Student: The target is an ABM domain-containing protein, with this sequence: MSEPTILHATFTAQPGAGDRVAALVRDFAEVVRAEEGNIVFDATRLVDDPDRFFVYEVYCDEAAFQAHIAAPAGVPFNAALQELIVEPSSQLTFLRRL

The starting antibody Fv is: VH: EVQLVESGGGLVQPGGSLRLSCAASGFDFEYSSMNWVRQAPGKGLEWVSWISGDGSRIYYADSVKGRFTISRDNAKNSLSLQMNSLRDEDTAVYYCARSLSFGGPGENYVWGQGTTVTVSS VL: DIQMTQSPSSVSASVGDRVTITCRASQGISFQLAWYQQKPGKAPKFLIYAASILASGVPSRFSGSGSGTDFTLTISSLQPEDFATYYCLQVRSYPLTFGGGTKVEIK

The predicted pose of the binder on its target:
């Protein structure tokens, strides 16, 4: 039985770039949700710090996650995102369902 | 189309100062964070410093903290590195670069060709 | 700070050889690792991001793998233009840290 791959991605927009990051992630979320193996891609901003983003992601198995990582749409998204955030890259943290 | 050109390198005595510049063109400089990376002769790459697009956030490597100051002038599309209290171990080629984290089409992720700093008695 | 240990420091190889280079992080960095290629007298060239995704224009003989702390760059069939020094870079947190480099030389 395949285990789902569960993670969150976090990142912080540079000062003044919050709405640009939000639009970028919103558009990318539509693409990711169309992937066969994606179950959840919930992009959010922190209420008390709207420059901080939290994306909850679930893929049906490891192969589905690897397909997501390799998907061509990720190239322009990641290129644009990396220019607008303060972290060196998206901060990925893998999770286990309780 | 994207170009980064470093300048300001030279020969300097220990304890001296030097200011490096990086001229940027072909991309939206004010929205791009920037890095300095150096390479001592015959040695590997060492990350030196990072600055956010608006200049409000800055990080330094421990080896240069307190001695080097990164800054930018978005009106002139220029990145600078002020280097004070220079030491022999600061001898290196200094590169400026946009993001170091990701790859994309062609020249958008190029580094400059570097400028050489030699710290010698 | 995250230390990156890269090995070997050099390798002598012939055209057509399979070359494997490793990087180990002192703590978990998920997939947040880049690989760079540098030829003498030139600035580094971006090769791989997210541990395994080839940058645009990079030949398919290059591949990257790994996650967490252990990462590998593989050149499946070495070509004359691949003789260079290769660096890994952790991109999880500041300060950013490079591995020590691996020089790939003609045997």
């Amino acid at each position: 039985m395949s285990e789902p791959t569960i993670l969150h991605a976090t990142f912080t927009a540079q000062p003044g770039a919050g709405d640009r990051v939000a639009a970028l992630v919103r558009d990318f979320a539509e693409v990711v949700r169309a992937e066969e193996g994606n179950i959840v891609f919930d992009a959010t901003r922190l209420v008390d710090d709207p420059d901080r983003f939290f994306v909850y992601e679930v893929y049906c198995d490891e192969a589905a996650f690897q397909a997501h990582i390799a998907a061509p749409a990720g190239v322009p998204f990641n290129a644009a995102l990396q220019e607008l955030i303060v972290e060196p890259s998206s901060q990925l943290t893998f999770l286990r369902r309780l | 189309e994207v170009q980064l050109v470093e300048s300001g390198g030279g020969l300097v005595q220990p304890g001296g100062s030097l200011r490096l510049s990086c001229a940027a063109s072909g991309f939206d400089f004010e929205y791009s964070s920037m890095n300095w990376v150096r390479q001592a002769p015959g040695k590997g790459l060492e990350w030196v410093s990072w600055i956010s697009g608006d200049g409000s956030r800055i990080y330094y490597a421990d080896s240069v903290k307190g001695r080097f100051t990164i800054s930018r002038d978005n009106a002139k599309n220029s990145l600078s590195l002020q280097m004070n209290s220079l030491r022999d171990e600061d001898t290196a080629v200094y590169y400026c670069a946009r993001s170091l984290s990701f790859g994309g089409p062609g020249e958008n992720y190029v580094w400059g060709q570097g400028t050489t700093v030699t710290v010698s008695s | 700070d995250i230390q990156m240990t890269q090995s070997p420091s050099s390798v002598s190889a012939s055209v057509g050889d399979r070359v494997t280079i490793t990087c180990r992080a002192s703590q978990g960095i998920s997939f947040q690792l880049a690989w760079y290629q540098q030829k003498p007298g030139k600035a580094p060239k971006f090769l791989i991001y997210a541990a395994s995704i080839l940058a645009s224009g990079v030949p398919s003989r290059f591949s990257g793998s790994g996650s967490g702390t252990d990462f590998t760059l593989t050149i499946s069939s070495l070509q004359p233009e691949d003789f260079a020094t290769y660096y890994c870079l952790q991109v999880r947190s500041y300060p950013l840290t490079f591995g020590g480099g691996t020089k790939v030389e003609i045997k």

Tutor: All structures and outcomes discussed here are computed rather than measured, so real binding may differ.

Student: Numbering sequentially along each chain, heavy (HC) and light (LC), what comes of asparagine in place of LC Gln32 with glutamate in place of LC Arg92?

Tutor: The pair scores below the starting design, which remains our template, the best design so far. LC Gln32 hydrogen-bonds to target Ser89 and the Ser90 backbone, while LC Arg92 bonds to target Gln91 and the Leu92 backbone. The variant has no reliable pose. A shorter amide or a reversed charge could upset these bonds, but their effects cannot be separated.

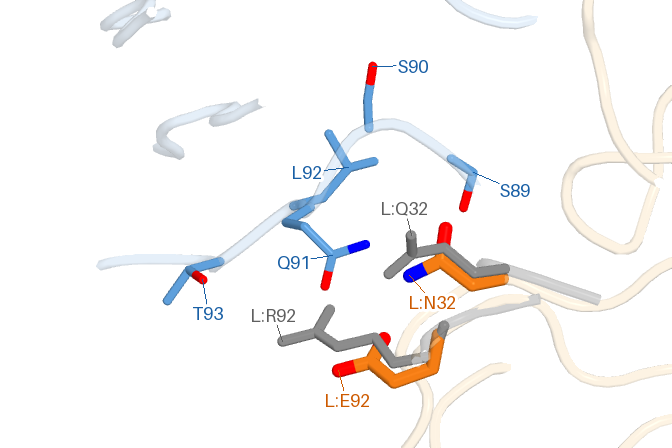
Asparagine in place of LC Gln32 and glutamate in place of LC Arg92, overlaid on the template's pose near target Ser89 to Thr93, with old side chains gray, new ones orange and target residues blue. The close-ups each come from a single predicted structure, whose polar contacts are dashed; only those that persist from model to model count as bonds in the text.

Student: What about proline in place of HC Phe102?

Tutor: Predicted affinity decreases sharply. The phenylalanine rests against Asn78, Ala79 and Gln82 on a target helix, and the proline variant cannot be placed with confidence. Proline may restrict the binder loop's backbone as well as removing those contacts.

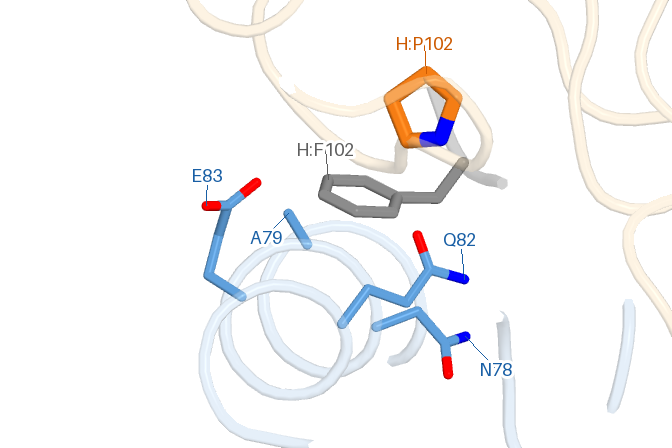
Proline in place of HC Phe102, with target Asn78, Ala79, Gln82 and Glu83.

Student: And leucine in place of HC Ser56?

Tutor: That is a poorer predicted binder. The serine only grazes target Pro15, and the variant's pose is uncertain, so the contacts do not explain the loss.

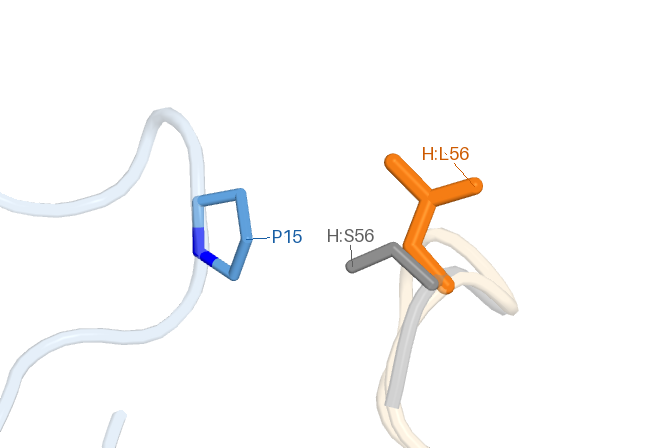
Leucine in place of HC Ser56, overlaid on the template's pose near target Pro15.

Student: How does arginine in place of HC Phe102 fare alongside isoleucine in place of HC Tyr109?

Tutor: It scores far below the template. HC Phe102 lies against the target helix, whereas HC Tyr109 just brushes target Ala79 and Glu83. No dependable pose emerges afterward. A long, charged side chain may fit poorly at HC 102, though either mutation could be responsible.

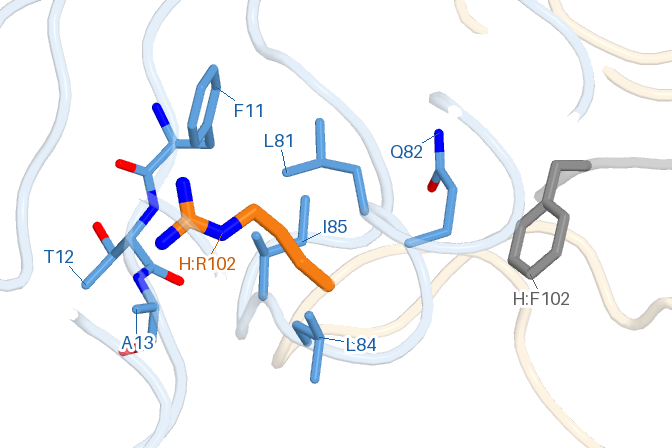
Arginine in place of HC Phe102, overlaid on the template's pose, with target residues including Phe11, Leu81, Gln82 and Ile85.

Student: What happens with isoleucine in place of HC Ser101 and valine in place of LC Phe31?

Tutor: Predicted affinity increases greatly, and this becomes the template. HC 101 trades a hydrogen bond to the target Pro88 backbone for nonpolar contact with that proline, while LC 31 moves from target Phe65 to Phe94.

The whole pose shifts too. HC Trp50 moves from target Val86 to Gln82, the HC Gly53 backbone bonds to target Glu83, and HC Arg57 meets target Gln14. HC Tyr31 and Ser32 lose their respective contacts with target Arg20 and Glu83. Better hydrophobic fit may drive this, but neither mutation can be credited alone.

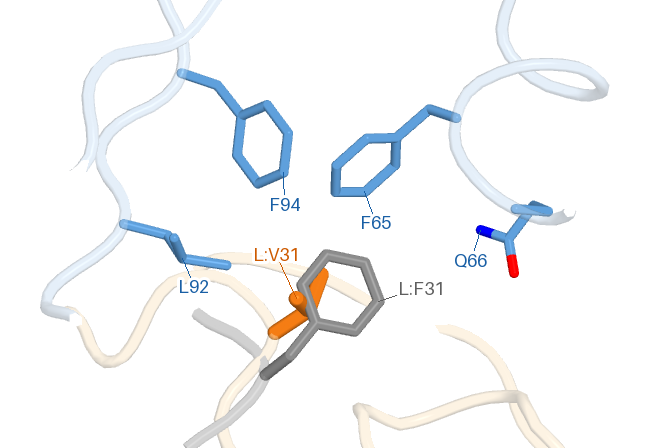
Valine in place of LC Phe31, with target Phe65, Gln66, Leu92 and Phe94.

Student: What does valine in place of LC Tyr94 do?

Tutor: It is computed to be highly unfavorable. In the new template, the tyrosine hydrogen-bonds to target Gln82 and leans on Pro88. The variant lacks a trustworthy pose, but valine is plausibly too short to cover the proline as an aromatic ring can.

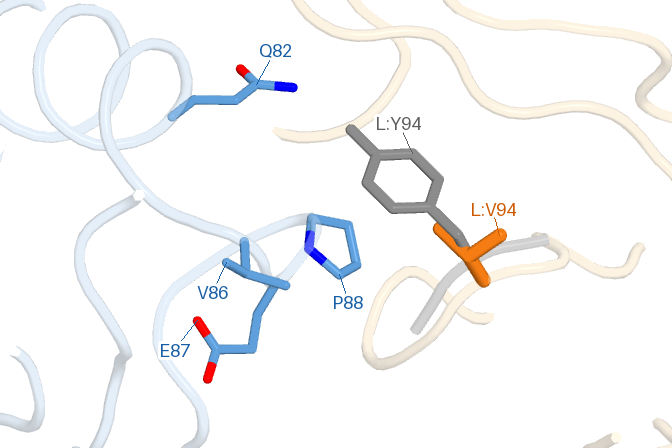
Valine in place of LC Tyr94, with target Gln82, Val86, Glu87 and Pro88.

Student: And tryptophan in place of LC Tyr94?

Tutor: This is expected to enhance affinity and is carried forward. Tryptophan gives up the bond to target Gln82 but keeps contact with Pro88, adds Glu87 and hydrogen-bonds to the Val86 backbone. Together, the two rounds suggest that this target loop suits a broad ring bearing a hydrogen-bond donor.

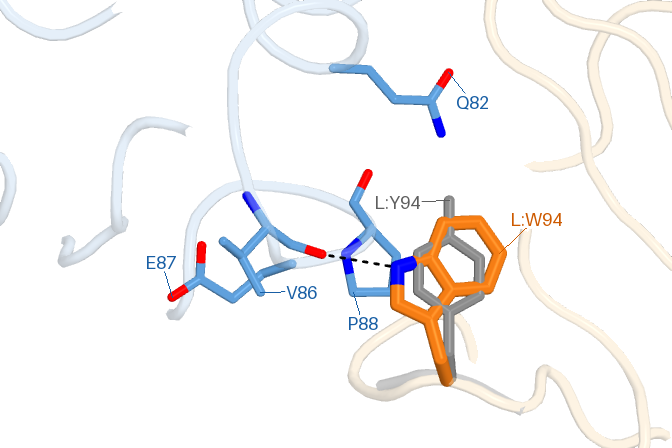
Tryptophan in place of LC Tyr94, with target Gln82, Val86, Glu87 and Pro88.

Student: How about methionine in place of HC Arg57 with serine in place of HC Phe102?

Tutor: Predicted affinity decreases. Arginine hydrogen-bonds to the target backbone at Gln82, Glu83 and Ile85; methionine touches target Gln14 and Ile85 but makes none of those bonds. Phenylalanine sits against target Asn78, Gln82 and Ser89, whereas serine scarcely reaches the first two. Either loss could matter.

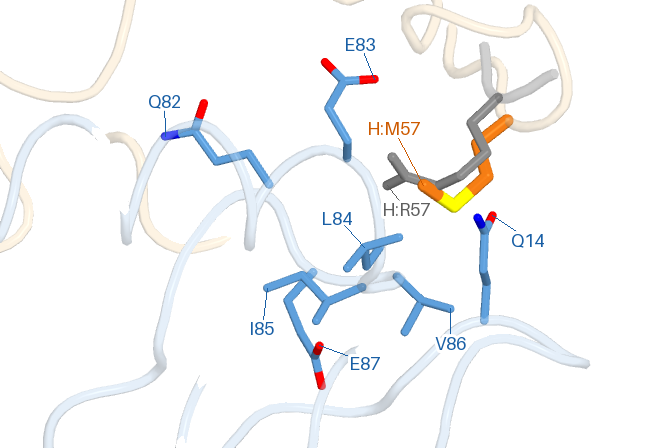
Methionine in place of HC Arg57, with target Gln14 and Gln82 to Glu87.

Student: What of asparagine in place of HC Phe102?

Tutor: It scores about level with the template, which keeps phenylalanine. Asparagine loses the contacts with target Gln82 and Ser89, but stays against Asn78 and hydrogen-bonds to its backbone. That bond may offset the lost packing, so a ring appears dispensable here.

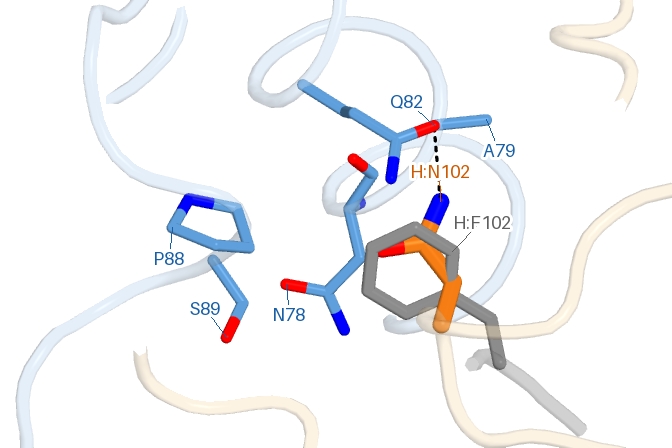
Asparagine in place of HC Phe102, with target residues including Asn78, Gln82 and Ser89.

Student: What follows from alanine in place of HC Trp50?

Tutor: It is expected to reduce affinity. Tryptophan lies against target Gln82, while alanine makes no consistent contact. HC Ser33 also switches its hydrogen bonding from target Gln82 to Glu83. HC Ile101 picks up contact with target Gln82, apparently too little to replace the ring.

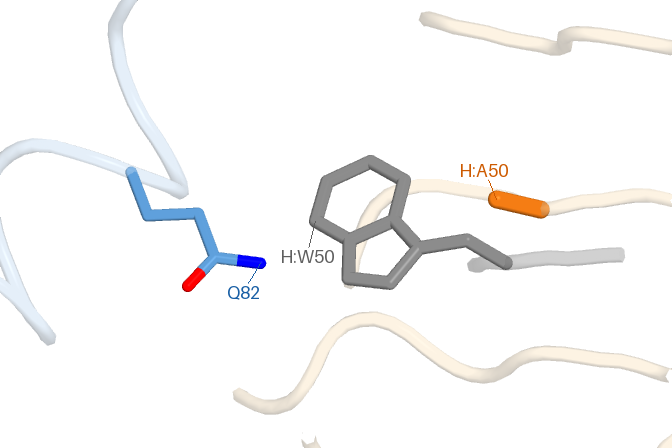
Alanine in place of HC Trp50, with target Gln82.

Student: And aspartate in place of HC Ser33?

Tutor: That is a much poorer predicted binder. Serine's hydrogen bond to target Gln82 gives way to a glancing contact. Aspartate also brings negative charge near target Glu83, so repulsion may add to the cost.

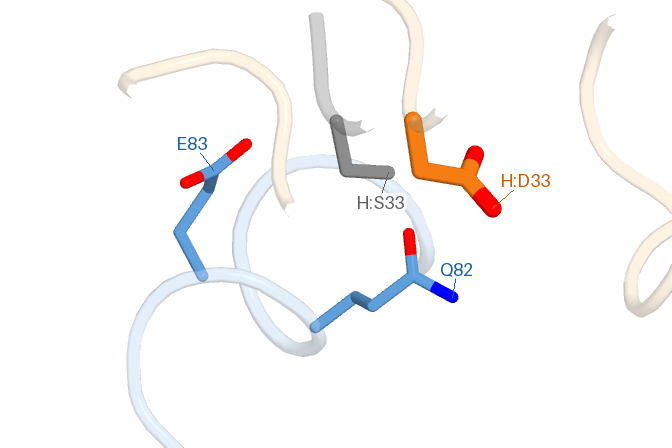
Aspartate in place of HC Ser33, with target Gln82 and Glu83.

Student: How does glycine in place of LC Ser30 compare?

Tutor: It scores far below the template. Serine hydrogen-bonds to the target Leu92 backbone and nestles against Leu92 and Phe94, both of which glycine hardly meets. Losing the side chain probably removes an anchor on this target strand, and may also loosen the binder loop.

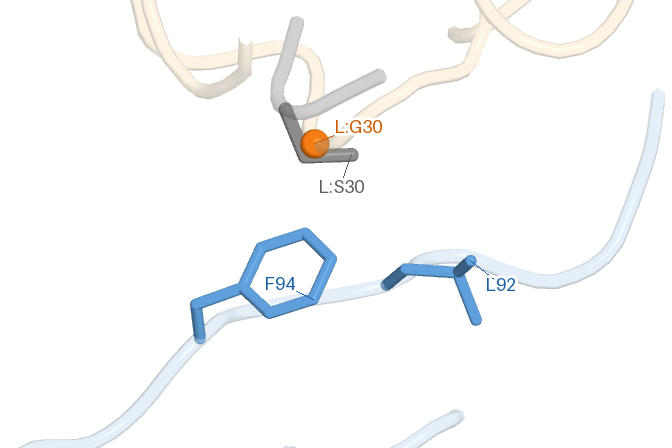
Glycine in place of LC Ser30, with target Leu92 and Phe94.

Student: What about threonine in place of LC Arg92?

Tutor: The mutation is computed to be unfavorable. Arginine lies along target Gln91, bonds to it through its own backbone, and also bonds to the target Leu92 backbone. Threonine makes only a hydrogen bond to target Gln91, suggesting that reach matters. Contacts also rearrange elsewhere, with HC Tyr59 losing its bond to the target Val86 backbone.

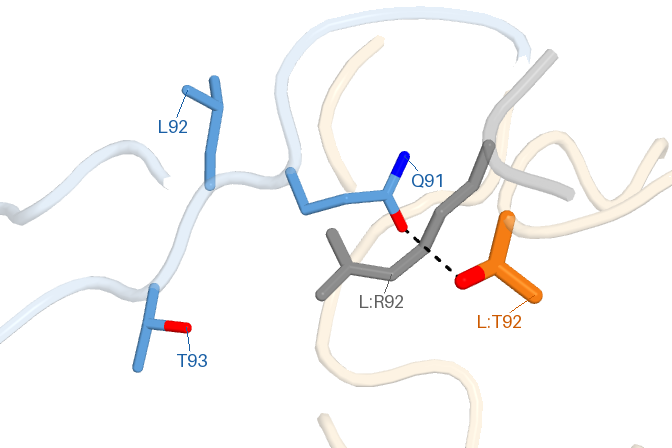
Threonine in place of LC Arg92, with target Gln91, Leu92 and Thr93.

Student: And isoleucine in place of LC Val31?

Tutor: It is a better predicted binder and becomes the template. Valine contacts only target Phe94, while isoleucine reaches Phe65 and Leu92 as well. Its extra carbon seems to fill this hydrophobic patch between helix and strand more completely.

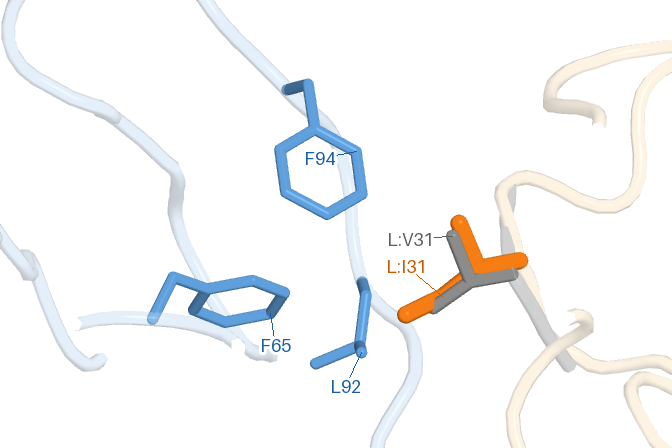
Isoleucine in place of LC Val31, with target Phe65, Leu92 and Phe94.

Student: What results from lysine in place of HC Arg57 with aspartate in place of LC Ile53?

Tutor: Predicted affinity decreases steeply, so the template stands. Lysine keeps the bonds to the target backbone at Gln82 and Ile85, but loses the one at Glu83 and the contact with Gln14. Isoleucine covers target Gln66, Ile69 and Ala70, whereas aspartate only skims the first two. A charge probably suits that largely nonpolar surface poorly, although this round isolates neither mutation.

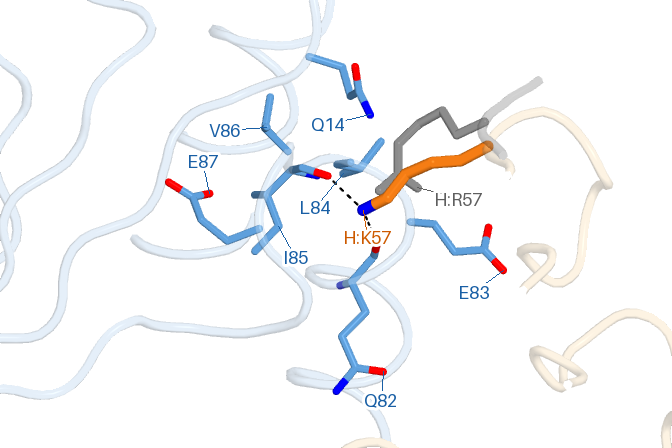
Lysine in place of HC Arg57, with target Gln14 and Gln82 to Glu87.

Student: Which design comes out best overall?

Tutor: The one with isoleucine in place of HC Ser101, isoleucine in place of LC Phe31 and tryptophan in place of LC Tyr94. It scores far above the start, and its interface is confidently predicted. Its sequence is: VH: EVQLVESGGGLVQPGGSLRLSCAASGFDFEYSSMNWVRQAPGKGLEWVSWISGDGSRIYYADSVKGRFTISRDNAKNSLSLQMNSLRDEDTAVYYCARSLIFGGPGENYVWGQGTTVTVSS VL: DIQMTQSPSSVSASVGDRVTITCRASQGISIQLAWYQQKPGKAPKFLIYAASILASGVPSRFSGSGSGTDFTLTISSLQPEDFATYYCLQVRSWPLTFGGGTKVEIK

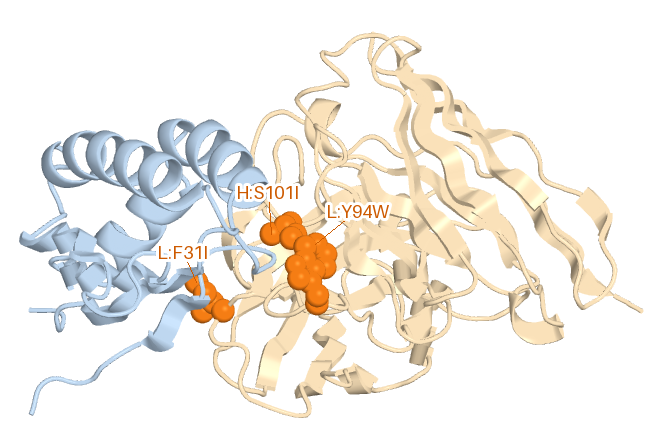
The final complex, with the target pale blue, the binder pale orange and side chains that differ from the start as orange spheres.

Student: So what does this target want from a binder?

Tutor: The predictions favor well-fitted nonpolar side chains among hydrogen bonds to the target's backbone. Isoleucine suits LC 31, against target Phe65, Leu92 and Phe94, and tryptophan suits LC 94, along target Val86 to Pro88. HC Ile101 on target Pro88 and LC Ile53 on target Ile69 fit that pattern, though their evidence comes from paired mutations.

They also favor keeping LC Ser30 and the long LC Arg92 beside target Leu92, and HC Ser33 and the bulky HC Trp50 at target Gln82. LC Gln32 and HC Arg57 supply several hydrogen bonds each, but change only in pairs. HC 102 accepts phenylalanine or asparagine.

They disfavor proline at HC 102, aspartate at HC 33, leucine at HC 56, and trimming the side chains at HC 50, LC 30, LC 92 or LC 94.